The starting design is a 69-residue minibinder that lays its first helix, with neighbouring strands and loops, against a largely helical face of a RadC-like JAB domain-containing protein from Bacteroidota. All structures and binding outcomes here are computed, not measured.

Target: MNQNLFLSSIAEVQITYSAKIRPSDRTKIGGAKDAYEIMRHVFTDIEHREFFYALLLNRGNEVLGYYEVSKGGISGTVVDVRLIMQAAVKANCSAIILAHNHPSGSLQASDADLRITRKIKQACSVLDISLLDHLILTNYSYMSFADEGIL

Starting binder: DKYRYVRATVEFDDDDATLYVRDLDDGSDDVDLTKEELLRIFLKALDAAEEDDGGEDATVTLTFRLPRR

Structure prediction before any mutation:
Amino acid sequence: MNQNLFLSSIAEVQITYSAKIRPSDRTKIGGAKDAYEIMRHVFTDIEHREFFYALLLNRGNEVLGYYEVSKGGISGTVVDVRLIMQAAVKANCSAIILAHNHPSGSLQASDADLRITRKIKQACSVLDISLLDHLILTNYSYMSFADEGIL
Amino acid sequence: DKYRYVRATVEFDDDDATLYVRDLDDGSDDVDLTKEELLRIFLKALDAAEEDDGGEDATVTLTFRLPRR
Repeated sequence: MNQNLFLSSIAEVQITYSAKIRPSDRTKIGGAKDAYEIMRHVFTDIEHREFFYALLLNRGNEVLGYYEVSKGGISGTVVDVRLIMQAAVKANCSAIILAHNHPSGSLQASDADLRITRKIKQACSVLDISLLDHLILTNYSYMSFADEGIL
Repeated sequence: DKYRYVRATVEFDDDDATLYVRDLDDGSDDVDLTKEELLRIFLKALDAAEEDDGGEDATVTLTFRLPRR
């Protein structure tokens, strides 16, 4: 694993979040809609490319920041469990929410989406981090794995 | 000695995983690991499980050399 990549990812997460929200105004996540509202402003090219993000939270479910896990092409990119969990450990987060978009407009989880979610859940179990949800976003809507009972 | 040796077993089961660790120097099952050490163990176990059969219901046992604290 490239330590420079890991450190760069952690620094990027801290800088992005610090620049937007004062500590007293940190966004608190109470449910899937709250996470969607944050993430819909993070995706910059939601209709044309796939992105995969991990939203990193503290024990009070306040957003510490987000980490861009991958930039995919049209065929999708393999999401690397290692990068997600390295960022989570380095950020000392207590919880994660996953989010990715489907440029096609589909809200259906693929088999690959289910497999990566399962792997991250397994990692979270070992590391005592909570996987709270996985969202699929489109330009106008979202689907929550937790709300659908498939998390 | 600058290092300790532990035996780690990770049981992968659907959407959960369980870690068992034994210190090979003193035989203790009560091994205190940092989050970084836990991550290293998990990722190595995941690599091994994926090589074998996709990793969904795998049990992986590995030996690790860890720095002493």

At the centre, binder Leu39 rests against target Met85, Gln86, Val89 and Leu127, while binder Phe42 covers target Gln122, Ala123 and Val126. Around them, the binder's Asp15, Asp47, Glu50 and Glu56 form salt bridges with target Lys121, Arg82, Lys119 and Arg118, respectively. Each variant makes substitutions in the best binder so far, the baseline, and is compared with it.

Problem. Loop residue Asp14 hydrogen-bonds through its backbone to target Gln122, and helical Glu50 pairs with target Lys119. Is the D14G, E50A variant predicted to bind less well than the baseline?

Solution. Yes, less well, so the starting design stays. Gly14 keeps the backbone bond, but Ala50 has no lasting contact. The missing salt bridge is the likelier cause, though neither substitution is tested alone.

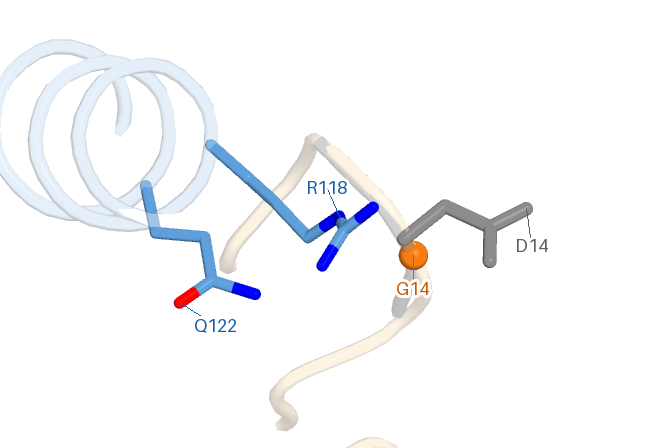
D14G beside target Arg118 and Gln122, with the old side chain gray, the new residue orange and the target blue. These views use one predicted model apiece and draw its polar contacts as dashes; the discussion ignores those that don't recur across predictions.

Problem. Asp16, on the second strand, hydrogen-bonds to target Ser125, and helical Asp47 pairs with target Arg82. Gain, loss or no change from D16N with D47E?

Solution. A predicted loss, and both are dropped. Asn16 still bonds to Ser125, while Glu47 loses Arg82. Either the broken pair or the charge removed at position 16 could be responsible.

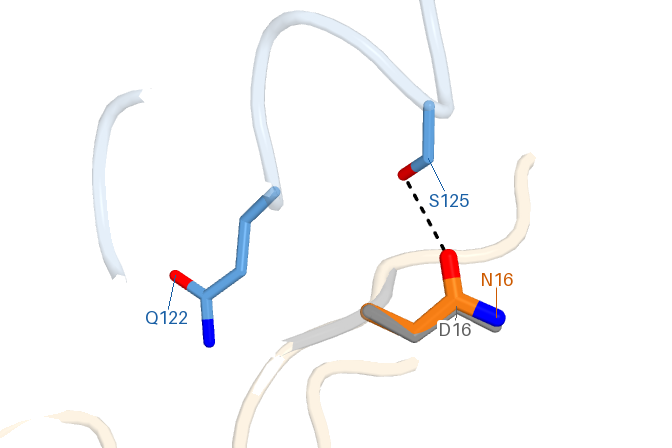
D16N with target Gln122 and Ser125.

Problem. Asp14 bonds to target Gln122; on the helix, Arg40 has no regular partner and Leu46 grazes target Val81. Do D14G, R40E and L46M reduce the predicted affinity?

Solution. No, they raise it, and this variant becomes the baseline. The binder shifts, with Gly14 keeping its backbone bond. Glu40 touches target Ala11 and takes over the Arg82 salt bridge from binder Asp47. Met46 settles against target Val78, Val81 and Lys119. Better charge matching and methionine's flexible reach may both contribute.

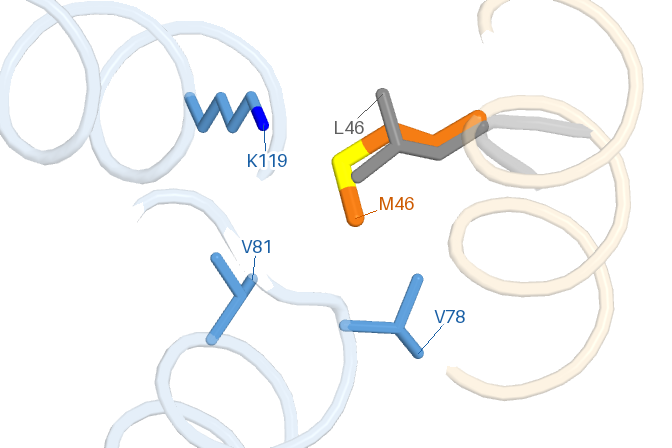
L46M with target Val78, Val81 and Lys119, the old binder superimposed on the new pose.

Problem. Loop residue Asp15 forms a salt bridge with target Lys121, and helical Leu38 leans on target Leu127. State whether D15F with L38K is favourable or unfavourable for binding.

Solution. Favourable, as modelled, and both enter the baseline. Phe15 lies against target Thr117, Arg118, Lys121 and Leu151. Lys38 still meets Leu127, although binder Lys35 loses its hydrogen bond to that residue's backbone. Arginine and lysine have hydrocarbon stems, and covering them with a ring plausibly repays the lost salt bridge.

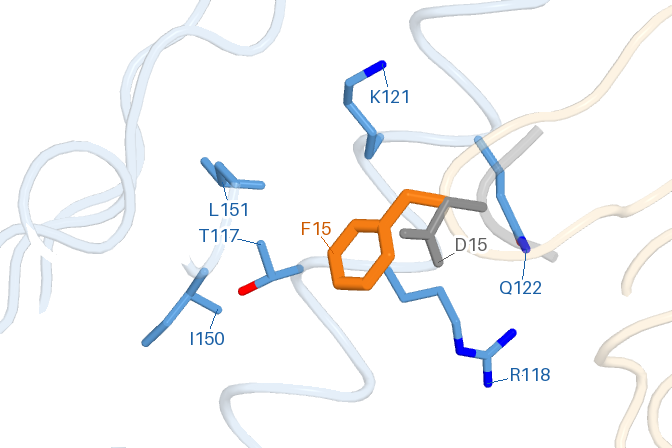
D15F among target Thr117, Arg118, Lys121, Gln122, Ile150 and Leu151.

Problem. Lys38 touches target Leu127, and Leu39 sits against target Met85, Gln86 and Leu127. Might you tell me whether K38R with L39W makes a weaker binder?

Solution. Yes, far weaker by prediction, so the baseline stands. The variant cannot be placed reliably, leaving no contacts to interpret. Tryptophan may simply be too large for leucine's site.

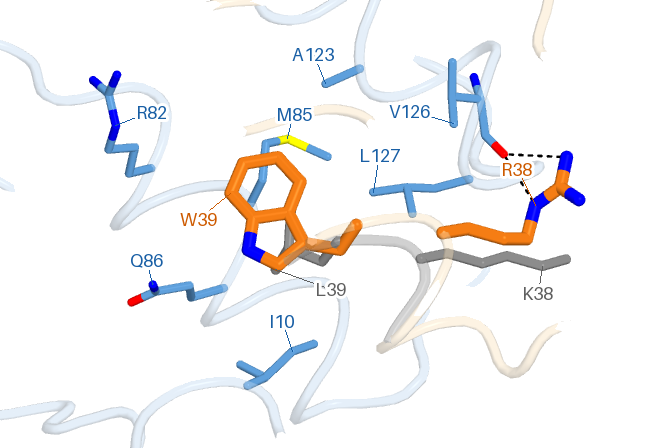
L39W and K38R with target Ile10, Arg82, Met85, Gln86, Ala123, Val126 and Leu127.

Problem. Gly14 bonds through its backbone to target Gln122, while helical Lys44 has no consistent contact. Is the G14S, K44R variant expected to bind less well?

Solution. Yes, less well, and it is set aside. Arg44 reaches target Leu5. Ser14 only brushes target Arg118, the Gln122 bond passes to binder Asp13, and binder Phe15 leaves target Arg118, Lys121 and Leu151. This suggests that serine rearranges the loop at the ring's expense.

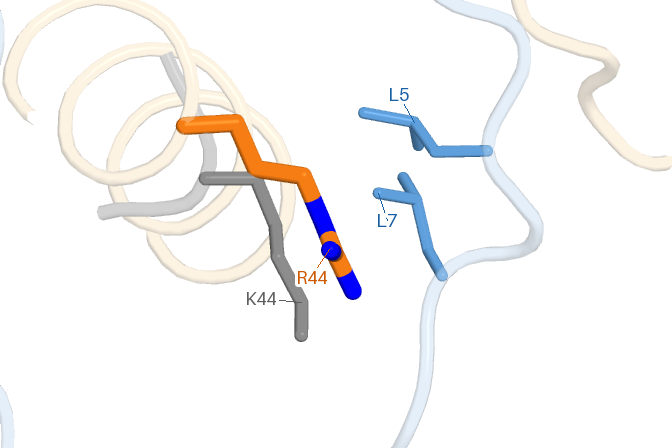
K44R near target Leu5 and Leu7.

Problem. Leu39 contacts target Met85, Gln86 and Leu127; Leu62, on the third strand, contacts target Gln3 and Leu5. Gain, loss or no change from L39F with L62F?

Solution. A large predicted loss; neither is kept. Phe39 retains leucine's partners and adds target Arg82, while Phe62 disengages. Binder Lys38, Glu40 and Leu43 lose their interactions with target Leu127, Arg82 and Val81, respectively, so the ring at 39 may unseat the helix.

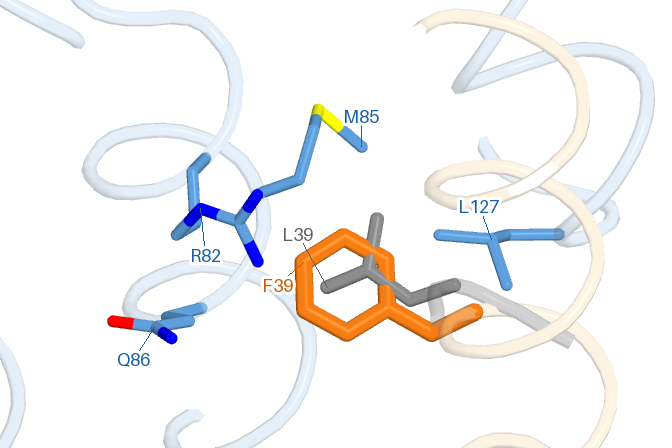
L39F with target Arg82, Met85, Gln86 and Leu127.

Problem. Leu39 occupies that same site, and Asp47 now rests on target Val78. Do L39Y and D47R reduce the computed affinity?

Solution. Yes, sharply, and the baseline holds. Tyr39 hydrogen-bonds to target Gln86 and the Arg82 backbone, but Arg47 finds no partner, and binder Glu36, Lys38 and Leu43 lose packing contacts. The new bonds apparently cannot offset a poorer helix fit, and added positive charge near Arg82 may also hurt.

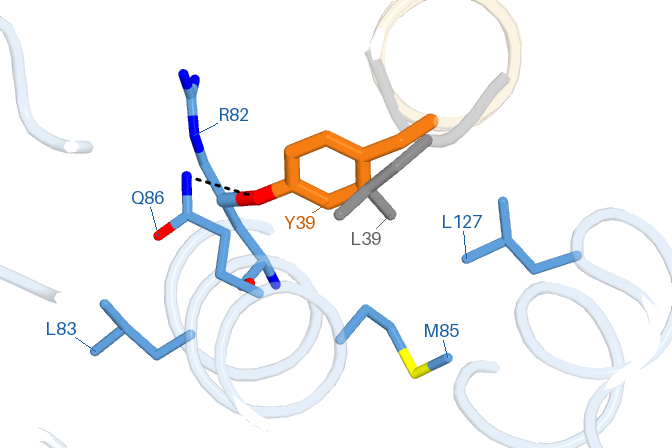
L39Y with target Arg82, Leu83, Met85, Gln86 and Leu127.

Problem. Leu39 sits by target Met85 and Leu127, loop residue Glu56 grazes target Arg118, and Leu62 meets target Gln3 and Leu5. Would you say that L39N, E56A and L62D make a weaker binder?

Solution. Yes, a much weaker one is predicted, and all are discarded. No dependable binding arrangement emerges. Polar asparagine probably suits the greasy central site poorly, although the other substitutions may share the blame.

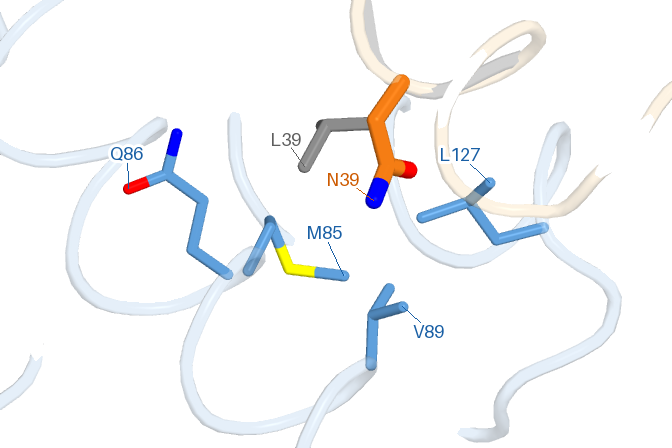
L39N with target Met85, Gln86, Val89 and Leu127, the variant superimposed on the baseline pose.

Problem. Helical Phe42 covers target Gln122, Ala123 and Val126, and Leu62 touches target Gln3 and Leu5. Is the F42L, L62F variant modelled to bind less well?

Solution. Yes, less well, so nothing carries forward. The binder moves, Leu42 trades Gln122 for target Leu127, and Phe62 loses contact. Binder Lys38, Glu40 and Leu43 lose the same interactions as in the L39F, L62F variant, so the shared Phe62 is a suspect alongside the missing ring at 42.

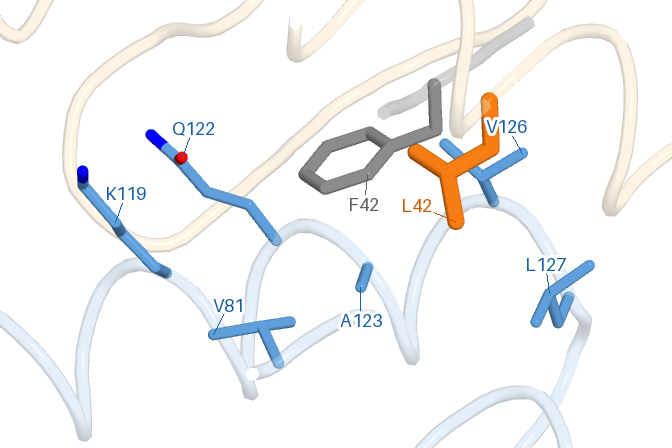
F42L with target Val81, Lys119, Gln122, Ala123, Val126 and Leu127.

Problem. Glu50 pairs with target Lys119, Leu62 lies on target Gln3 and Leu5, and its strand neighbour Thr63 skims those residues and Asn4. Gain, loss or no change from E50L, L62S and T63I?

Solution. A computed loss, leaving the baseline in place. In a shifted pose, Leu50 touches Lys119 but cannot pair with its charge, and Ser62 and Ile63 make no stable contact. As with E50A, the lost salt bridge is a plausible cause.

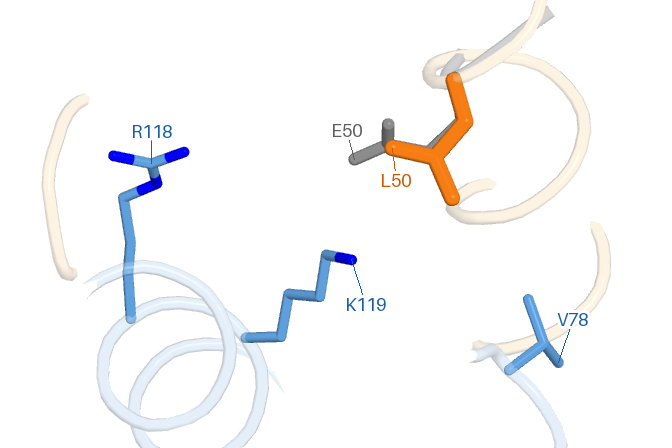
E50L with target Val78, Arg118 and Lys119.

Problem. Lys38 and Leu39 both touch target Leu127, and Leu39 also meets target Met85 and Gln86. Do K38Y and L39W reduce the expected affinity?

Solution. Yes, greatly, and neither is retained. The binder's position is too uncertain to assign contacts. Trp39 has now given this result beside both arginine and tyrosine, which points toward its bulk.

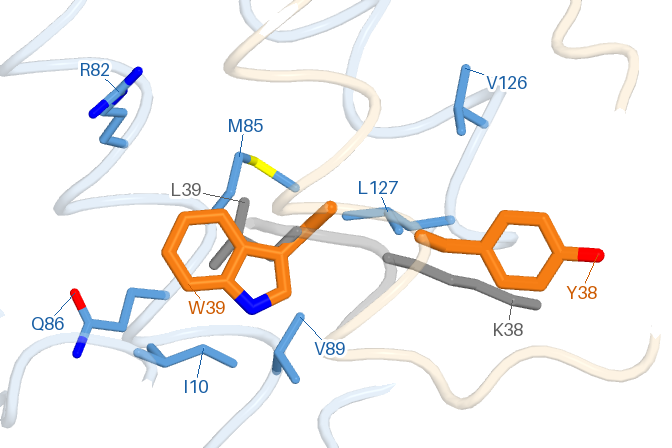
L39W and K38Y with target Ile10, Arg82, Met85, Gln86, Val89, Val126 and Leu127.

Problem. Phe42 lies over target Gln122, Ala123 and Val126, while Lys44 has no regular partner. State whether F42Y with K44M is favourable or unfavourable.

Solution. Unfavourable, by prediction, so both are dropped. Tyr42 keeps the packing and adds hydrogen bonds to target Gln122 and the Lys119 backbone; Met44 stays unengaged. The contacts do not explain the loss, though stripping water from a hydroxyl can cost more than its new bonds return.

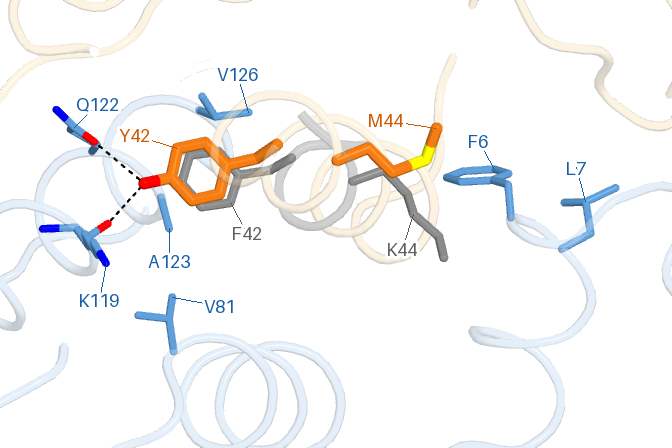
F42Y and K44M with target Phe6, Leu7, Val81, Lys119, Gln122, Ala123 and Val126.

Problem. Leu39 meets target Met85, Gln86 and Leu127, and loop residue Asp52 brushes target Met1. Can you tell me whether L39Y with D52T makes a weaker binder?

Solution. Yes, far weaker as computed; the baseline remains. Tyr39 bonds to the target's Arg82 backbone, and Thr52 has no lasting contact. Binder Asp47 replaces Glu40 as Arg82's salt-bridge partner, while binder Lys38 and Leu43 lose packing. Again, a ring at 39 seems to disturb its neighbours.

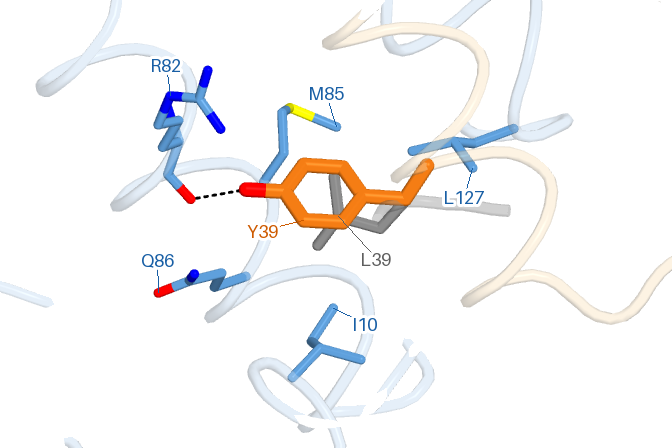
L39Y with target Ile10, Arg82, Met85, Gln86 and Leu127.

Problem. Glu40 pairs with target Arg82; on the third strand, Val60 grazes target Met1 and Thr61 touches target Asn2. Is the E40V, V60E, T61M variant predicted to bind less well?

Solution. No, about as well, and the baseline is kept. Val40 rests on target Leu7, while Glu60 and Met61 find no partners. The Arg82 salt bridge looks replaceable, perhaps because hydrophobic contact compensates.

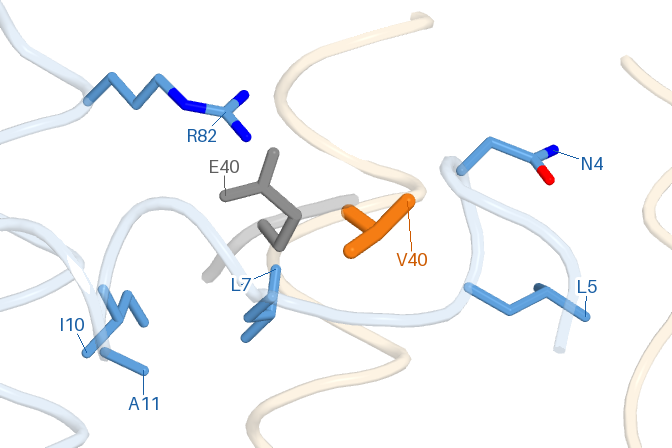
E40V with target Asn4, Leu5, Leu7, Ile10, Ala11 and Arg82.

Problem. Loop residue Gly55 has no consistent contact, and Leu62 lies against target Gln3 and Leu5. Gain, loss or no change from G55T with L62Q?

Solution. A predicted gain, giving a new baseline. Thr55 hydrogen-bonds to target Gln122 through both backbone and side chain. Gln62 disengages, and binder Leu43 leaves target Val81. The new bonds probably drive the gain, and those two lost interactions now seem insufficient to explain earlier setbacks.

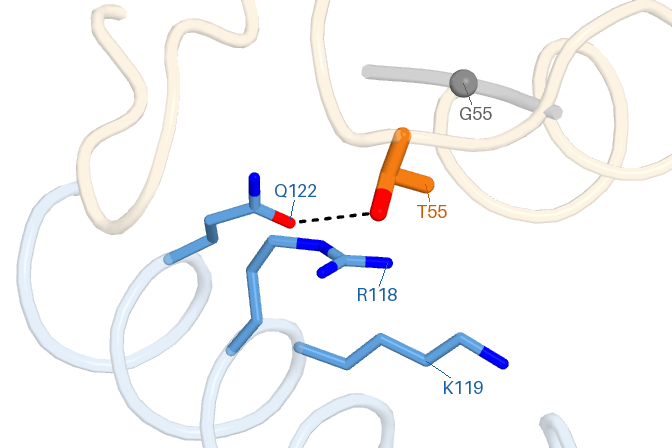
G55T with target Arg118, Lys119 and Gln122.

This last variant is the best overall and is predicted to bind far better than the start. It carries D14G, D15F, L38K, R40E, L46M, G55T and L62Q.

Final binder: DKYRYVRATVEFDGFDATLYVRDLDDGSDDVDLTKEEKLEIFLKAMDAAEEDDGTEDATVTQTFRLPRR

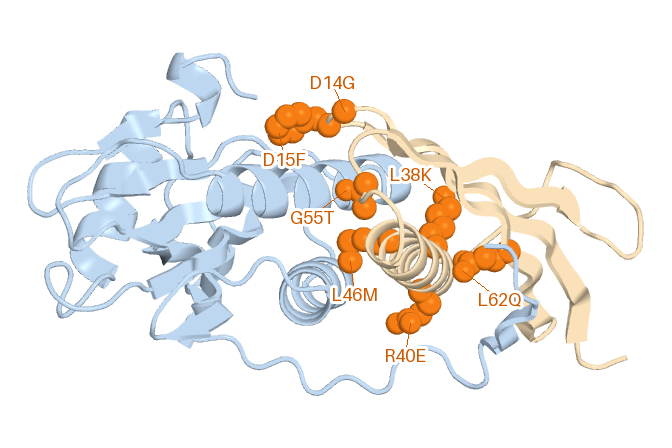
The final complex, with the target pale blue, the binder pale orange and side chains that differ from the start as orange spheres.

What, then, does this target want? Substitutions always come in groups here, so individual roles are inferred. The predictions favour a closely fitted hydrophobic helix face: Leu39 against target Met85, Gln86 and Leu127, Phe42 over target Gln122, Ala123 and Val126, and flexible Met46 reaching target Val78, Val81 and Lys119. Around it, they favour Phe15 on the target's Arg118, Lys121 and Leu151 patch, an acid at 50 for target Lys119, and hydrogen bonds to target Gln122 from Thr55 and the Gly14 backbone. Binder position 40 appears to accept glutamate or valine, and 62 need not touch the target.

Above all, the predictions argue against an aromatic ring or asparagine at binder position 39. Less strongly, they disfavour leucine or tyrosine at 42, serine at 14 and removal of the charge at 50. Extra hydrogen bonds appear useful at the rim, but show no predicted benefit when they come from replacing the central hydrophobic residues.